The starting design is a 78-residue helical minibinder that sits against the strands and neighbouring loops of its target, an S-protein homolog from Rhododendron. Every structure and every gain or loss in binding described here comes from computation, not from measurement.

Target sequence: MSYHTNHVLLLALTLMAMHQSPVAKSVTLAIGSVFIFNQVPGPLNIHCQSDHKDFGPRTLPPFDVLEWNVSIVIGKTEVYSCDMSSGNLHGRFDLFDSRTDWNTERCGIKNFDCSWKVAEDGVFLFSAKKGDYVVQYPWSK

Starting design: ELERIINEMMSLEELRELASAVFDGVPNPRYYVRAYRRIAKGSKDEAEALKRFLNYALRKPEARRIIEEFIAEWARRQ

Here is the predicted structure of the unmutated complex.
Amino acid sequence: MSYHTNHVLLLALTLMAMHQSPVAKSVTLAIGSVFIFNQVPGPLNIHCQSDHKDFGPRTLPPFDVLEWNVSIVIGKTEVYSCDMSSGNLHGRFDLFDSRTDWNTERCGIKNFDCSWKVAEDGVFLFSAKKGDYVVQYPWSK
Amino acid sequence: ELERIINEMMSLEELRELASAVFDGVPNPRYYVRAYRRIAKGSKDEAEALKRFLNYALRKPEARRIIEEFIAEWARRQ
């Protein structure tokens, strides 16, 4: 009785442990940043958001920045899109996409930093490979 | 003397153009943009921020070269 009861209890505890897989905590592969520099010679209205984060509308004076950290997480997709306007300039642009930006040369290979420059002639991303800004998006018409 | 030209002789628009040339020409623009942001937060207006930033940038060899070339061209057009 005692020995049989102990086996049943031990088996039940083992089964409970096997059925209670630890909730997989997010496994972070990398931490990087998005960095948006206003080089329009006027105020930049900008509103960046993802499914999980909304920075709210902001107005950046010339040469000011909006920046935040991003995490590359196993099995998690994160895309940040930003609405922008300044005078007659406007558009909506994807400035970070965890599916492509961490494993391509688009946002830097080593630290996953996406350094954007917003200018009158377009929206540029810094290319570490070229050592220079490269236009990624034209303004919308 | 470059400091005097920056502080006393350039218009706001010219200061913006020079700052843009620095940001476009340096190998690590993000470093300079962050420096500008810190300086601007402690400045009363954009003109003060730009002057202080450009004087800071003059201490960095890569940025100083850009400023020297810009001011040389600017001076030819005066």

The binder meets the target with its second, third and fourth helices. Its Arg16, Ala19, Phe23, Tyr36 and Leu50 gather around the target's Phe63, while its Phe23, Arg30, Val33 and Arg34 cover the target's Phe35 and Phe37. Salt bridges join the binder's Asp24, Arg30, Arg34 and Arg37 to charged target residues nearby. Each step alters the template, meaning the best design so far, and is judged against it. Changes always refer to binder residues.

The first step is Asp24Lys, in helix 2, where the aspartate forms a hydrogen bond to the target's Gln39 and a salt bridge with its Lys117. The variant is a poorer predicted binder. It has no dependable placement on the target, so its contacts cannot be read, but a positive charge facing Lys117 probably turns an attraction into a repulsion.

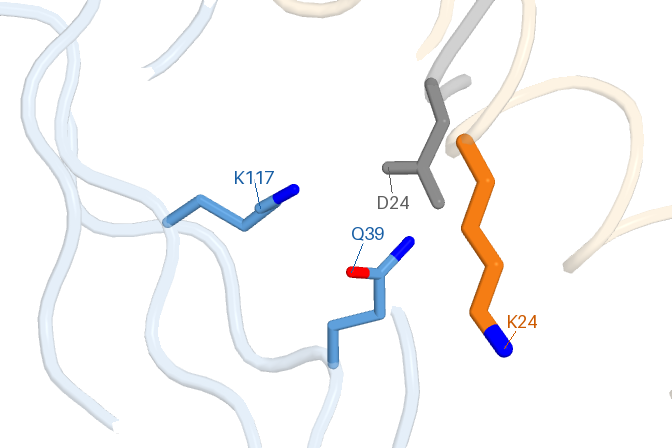
Asp24Lys beside the target's Gln39 and Lys117, with the old side chain in gray, the new one in orange and target residues in blue. Each close-up shows one of several predicted models, with close polar atoms joined by dashes; the discussion ignores those that don't recur across predictions.

Arg30Ala shortens a helix 3 residue that lies against the target's Phe35 and Asp113 and pairs its charge with the latter. The change is predicted to be damaging, and the model no longer settles on a bound arrangement. Alanine offers neither the charge nor the long side chain, and the loss of both is the likely cause.

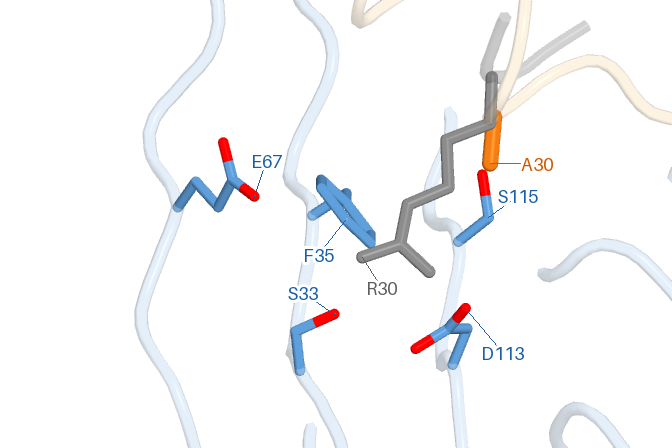
Arg30Ala with the target's Ser33, Phe35, Glu67, Asp113 and Ser115.

Val33Leu, also in helix 3, enlarges a side chain that rests on the target's Phe35 and Phe37. This design is predicted to bind worse, and its position on the target becomes uncertain. Leucine is just as hydrophobic as the site would seem to require, so its forked end may simply fit badly against the rings.

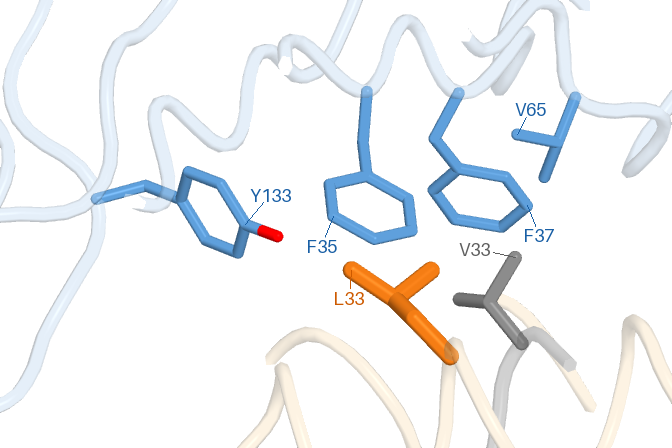
Val33Leu among the target's Phe35, Phe37, Val65 and Tyr133.

Asp24Thr puts a neutral, polar residue in place of the aspartate that engages the target's Gln39 and Lys117. The result is a poorer predicted binder, again without a reliable docking. Threonine can form hydrogen bonds but no salt bridge. Together with the lysine result, this suggests that the negative charge itself matters here.

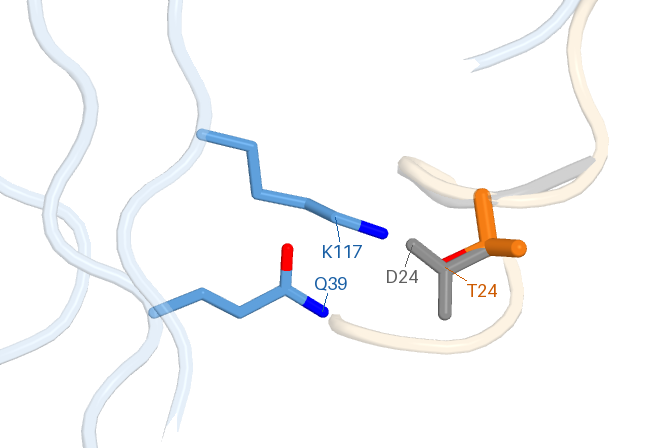
Asp24Thr, laid onto the earlier design's pose, near the target's Gln39 and Lys117.

Ser11Thr falls in a binder loop, where the serine has no lasting contact with the target. Predicted binding is essentially unchanged. The threonine also stays clear of the target, so its extra methyl group presumably has nothing to act on. The starting design remains the template.

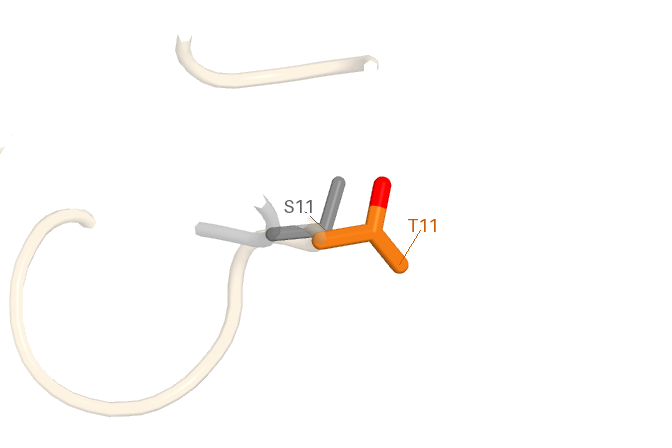
Ser11Thr, with no target residue close enough to be drawn.

Arg30Tyr tries an aromatic side chain where arginine touches the target's Phe35 and forms the salt bridge with Asp113. The variant is predicted to bind worse, and no trustworthy complex emerges. The ion pair is necessarily gone, and tyrosine apparently supplies nothing that makes up for it.

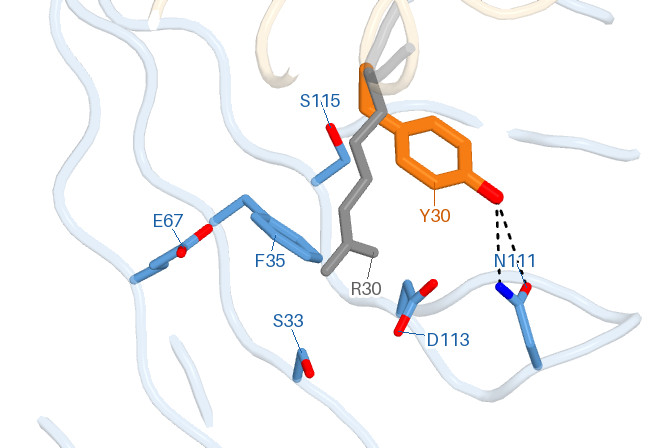
Arg30Tyr with the target's Ser33, Phe35, Glu67, Asn111, Asp113 and Ser115.

Arg30Phe replaces the same arginine, the partner of the target's Phe35 and Asp113, with a ring that has no hydroxyl. This is predicted to be tolerated, with no clear gain or loss, and the template keeps its arginine. The phenylalanine lies against the target's Phe35, Phe112 and Ser115, so nonpolar contact seems able to stand in for the salt bridge. Tyrosine's hydroxyl might be hard to accommodate in that position, though the contacts do not settle why the two rings differ.

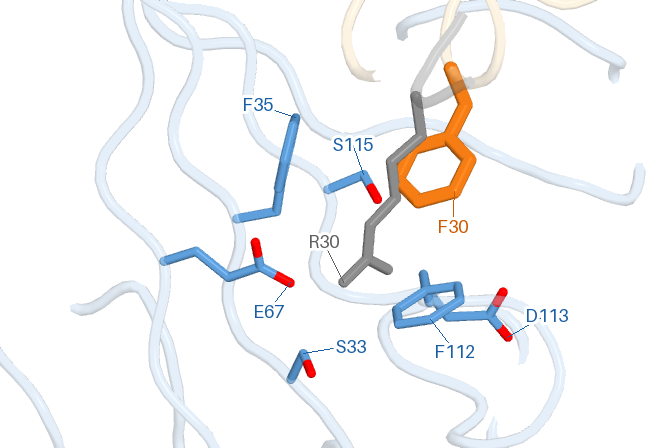
Arg30Phe with the target's Ser33, Phe35, Glu67, Phe112, Asp113 and Ser115.

Val33Arg brings a long, charged side chain to the spot where valine meets the target's Phe35 and Phe37. It gives a better predicted binder and becomes the template. The arginine lies along Phe37 and forms hydrogen bonds to the target's Ser115 and Tyr133. Elsewhere, the binder's Ser20 comes to touch the target's Gln39, while Arg34 loses its salt bridge with the target's Glu67 and Arg37 loses its packing against the target's Val65. Arginine's slender stem probably preserves contact with the aromatic surface while its tip reaches polar partners, something neither valine nor leucine can do.

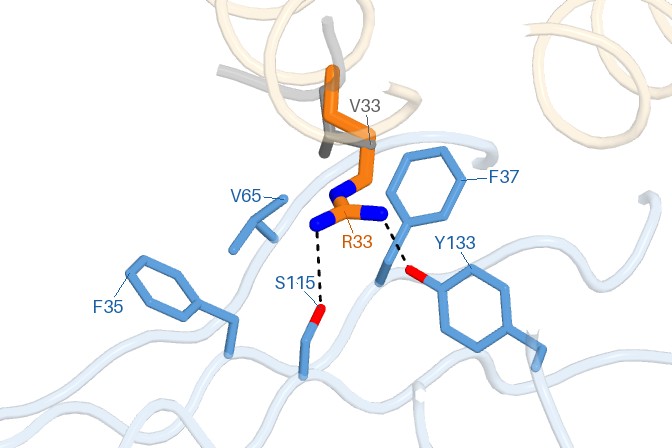
Val33Arg among the target's Phe35, Phe37, Val65, Ser115 and Tyr133.

The next step adds Arg16His, in helix 2, where the arginine leans on the target's Phe63. The change is predicted to be strongly advantageous and is carried forward. Histidine keeps the Phe63 contact, also nestles against the target's Val40 and Pro41, and forms a hydrogen bond to the backbone of Val40. A compact ring with polar nitrogens seems well suited to this loop, where nonpolar side chains lie beside an available backbone group. The gain comes even though Arg33 gives up its hydrogen bond to the target's Ser115 and Arg37 its salt bridge with the target's Glu67.

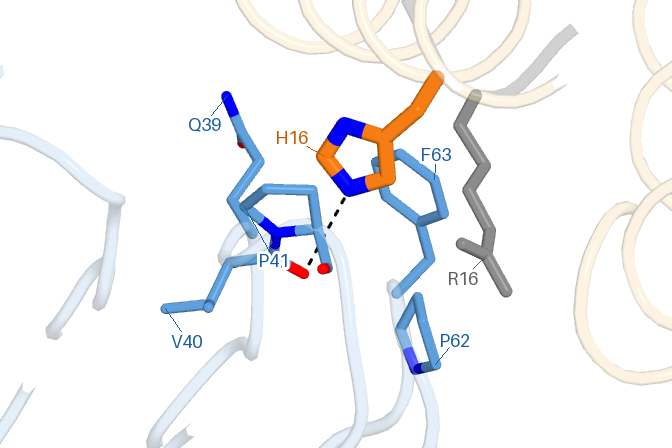
Arg16His beside the target's Gln39, Val40, Pro41, Pro62 and Phe63.

With Val33Arg/Arg16His in the template, Arg37Tyr alters a helix 3 residue that now only grazes the target's Asp64 and Val65. The design is predicted to bind much worse, and the model cannot place it with any certainty. Such light contact hardly explains so large a loss. The positive charge may still help near Asp64, or a rigid ring may not fit where a flexible chain does.

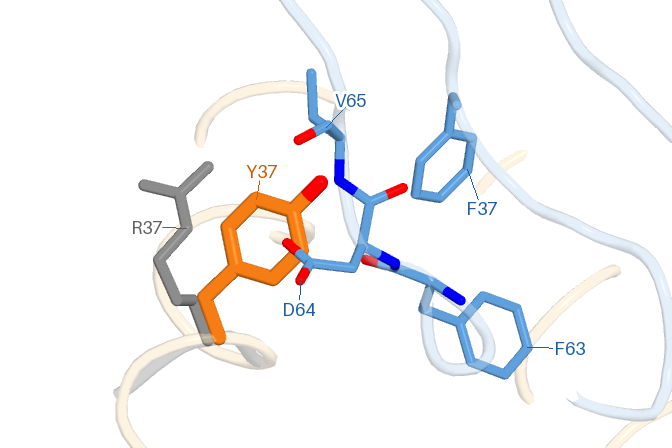
Arg37Tyr, laid onto the earlier design's pose, near the target's Phe37, Phe63, Asp64 and Val65.

Ser20Asn enlarges a small helix 2 residue that sits against the target's Gln39. The outcome is a far poorer predicted binder. Yet the asparagine forms a hydrogen bond to Gln39 and touches the target's Phe63, so the contacts alone do not account for the result. One possibility is that the larger amide crowds the space or is costly to strip of water. A new hydrogen bond is no guarantee of a better design.

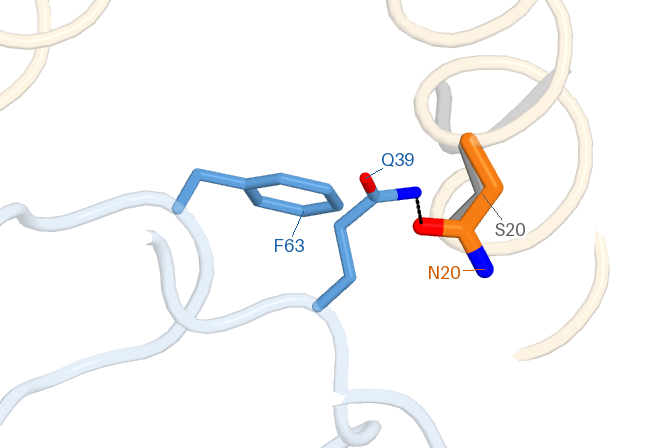
Ser20Asn with the target's Gln39 and Phe63.

Glu46Ile, in helix 4, swaps a charged residue that touches the target's Pro62 for a hydrophobic one. This is predicted to be severely damaging. Isoleucine still touches Pro62, so the cause is not evident from the contacts. Glutamate may be better suited to a partly exposed position, or may help support the binder's own helix.

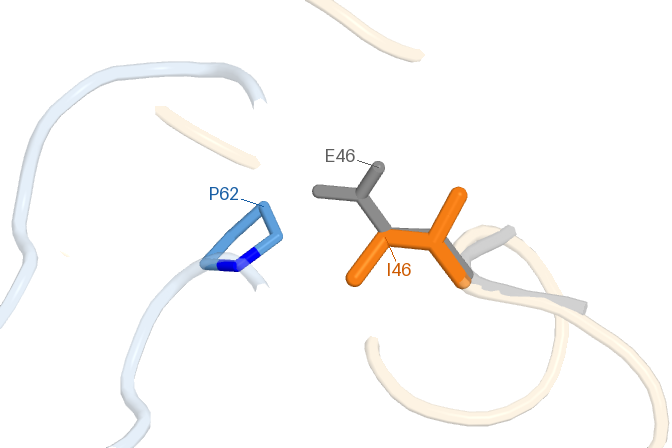
Glu46Ile next to the target's Pro62.

His16Leu replaces the histidine that bonds to the backbone of the target's Val40 and fits against Val40, Pro41 and Phe63. The variant is predicted to bind worse, so histidine stays. Leucine touches the target's Pro41, Pro62 and Phe63 but cannot make the hydrogen bond. Since the arginine also lacks that bond, histidine's advantage over both probably lies in combining it with close packing.

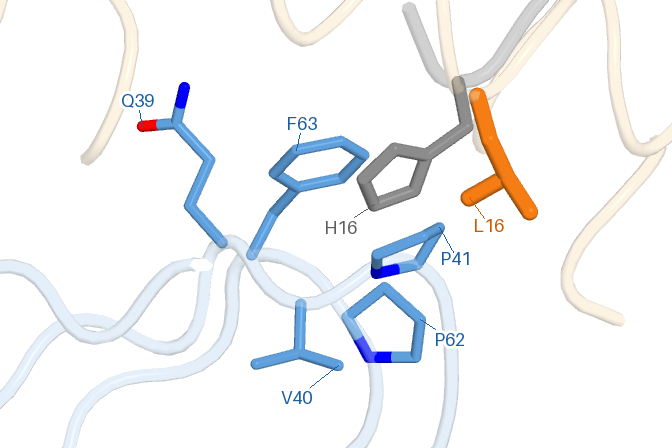
His16Leu beside the target's Gln39, Val40, Pro41, Pro62 and Phe63.

Tyr36Val removes a helix 3 ring that rests on the target's Phe63. Predicted binding is far worse, and no well-defined bound position remains. Valine is probably too short to reach the phenylalanine, leaving a gap in the group of side chains around it.

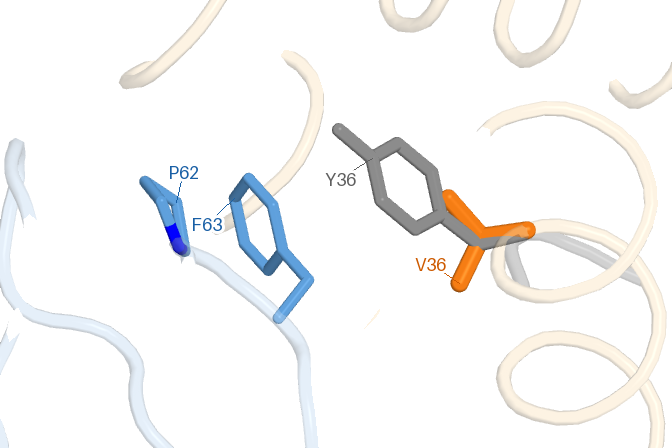
Tyr36Val, laid onto the earlier design's pose, near the target's Pro62 and Phe63.

Leu50Val trims a helix 4 residue that also contacts the target's Phe63. The change is predicted to be advantageous and joins the template. Valine still reaches Phe63, and the binder's Arg33 now lies against the target's Phe35 as well. The shorter side chain may let the helices seat a little more closely on the target.

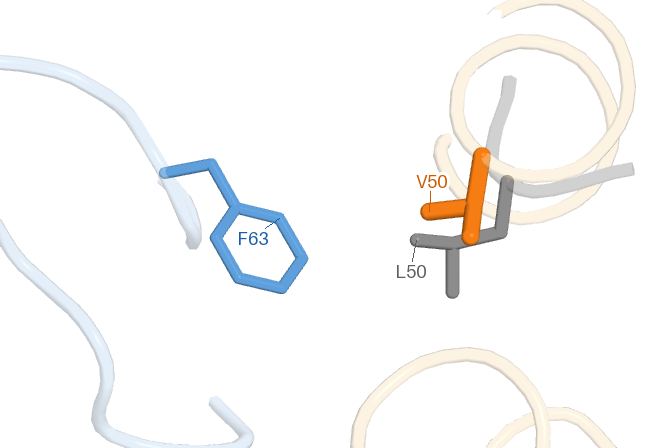
Leu50Val against the target's Phe63.

Ala47Ile adds bulk in helix 4, where the alanine makes no consistent contact with the target. The variant is predicted to bind about as well as the template and is not adopted. Isoleucine does not engage the target either. The contacts of Arg33 with the target's Phe35 and of Val50 with its Phe63 drop away, which suggests that small shifts in packing need not alter the overall prediction.

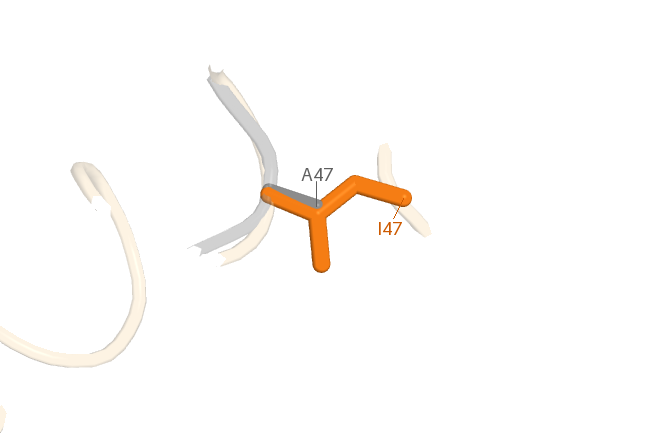
Ala47Ile, with no target residue near enough to be drawn.

The best design overall is Arg16His/Val33Arg/Leu50Val, a far better predicted binder than the starting design, with a confidently modelled interface.

Final design: ELERIINEMMSLEELHELASAVFDGVPNPRYYRRAYRRIAKGSKDEAEAVKRFLNYALRKPEARRIIEEFIAEWARRQ

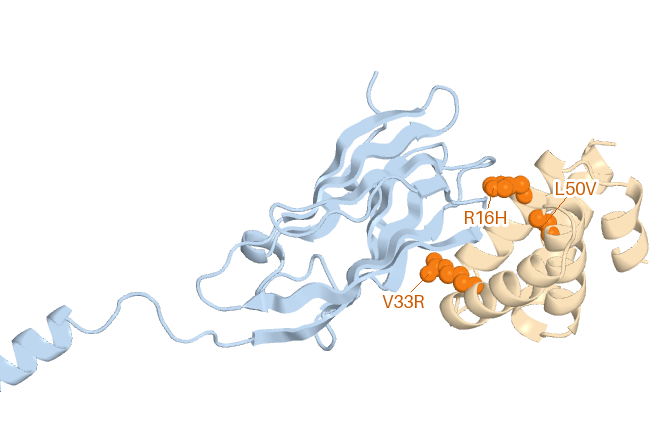
The whole final complex, with the target in pale blue, the binder in pale orange and the side chains that differ from the start as orange spheres.

On this target, the predictions favor a close-fitting cover for Phe63, supplied by the binder's His16, Ala19, Phe23, Tyr36 and Val50. Size matters position by position: the large ring is preferred to valine at 36, but valine is preferred to leucine at 50. The largest modelled gain comes from side chains that both pack and form hydrogen bonds, namely histidine at 16, against the target's Val40 and Pro41 loop, followed by arginine at 33, which lies over the target's Phe35 and Phe37 and reaches its Tyr133. Leucine is less favored at both positions.

Around this core, the predictions favor aspartate at 24 for the target's Lys117 and Gln39, and arginine at 37, which pairs with the target's Asp64 in the final model. Position 30 can take either arginine, for the target's Asp113, or phenylalanine, for its aromatic surface, but alanine and tyrosine are best avoided. So are lysine or threonine at 24, asparagine in place of the small serine at 20, tyrosine at 37 and isoleucine in place of glutamate at 46. The changes tried away from the contact surface, at 11 and 47, make little predicted difference.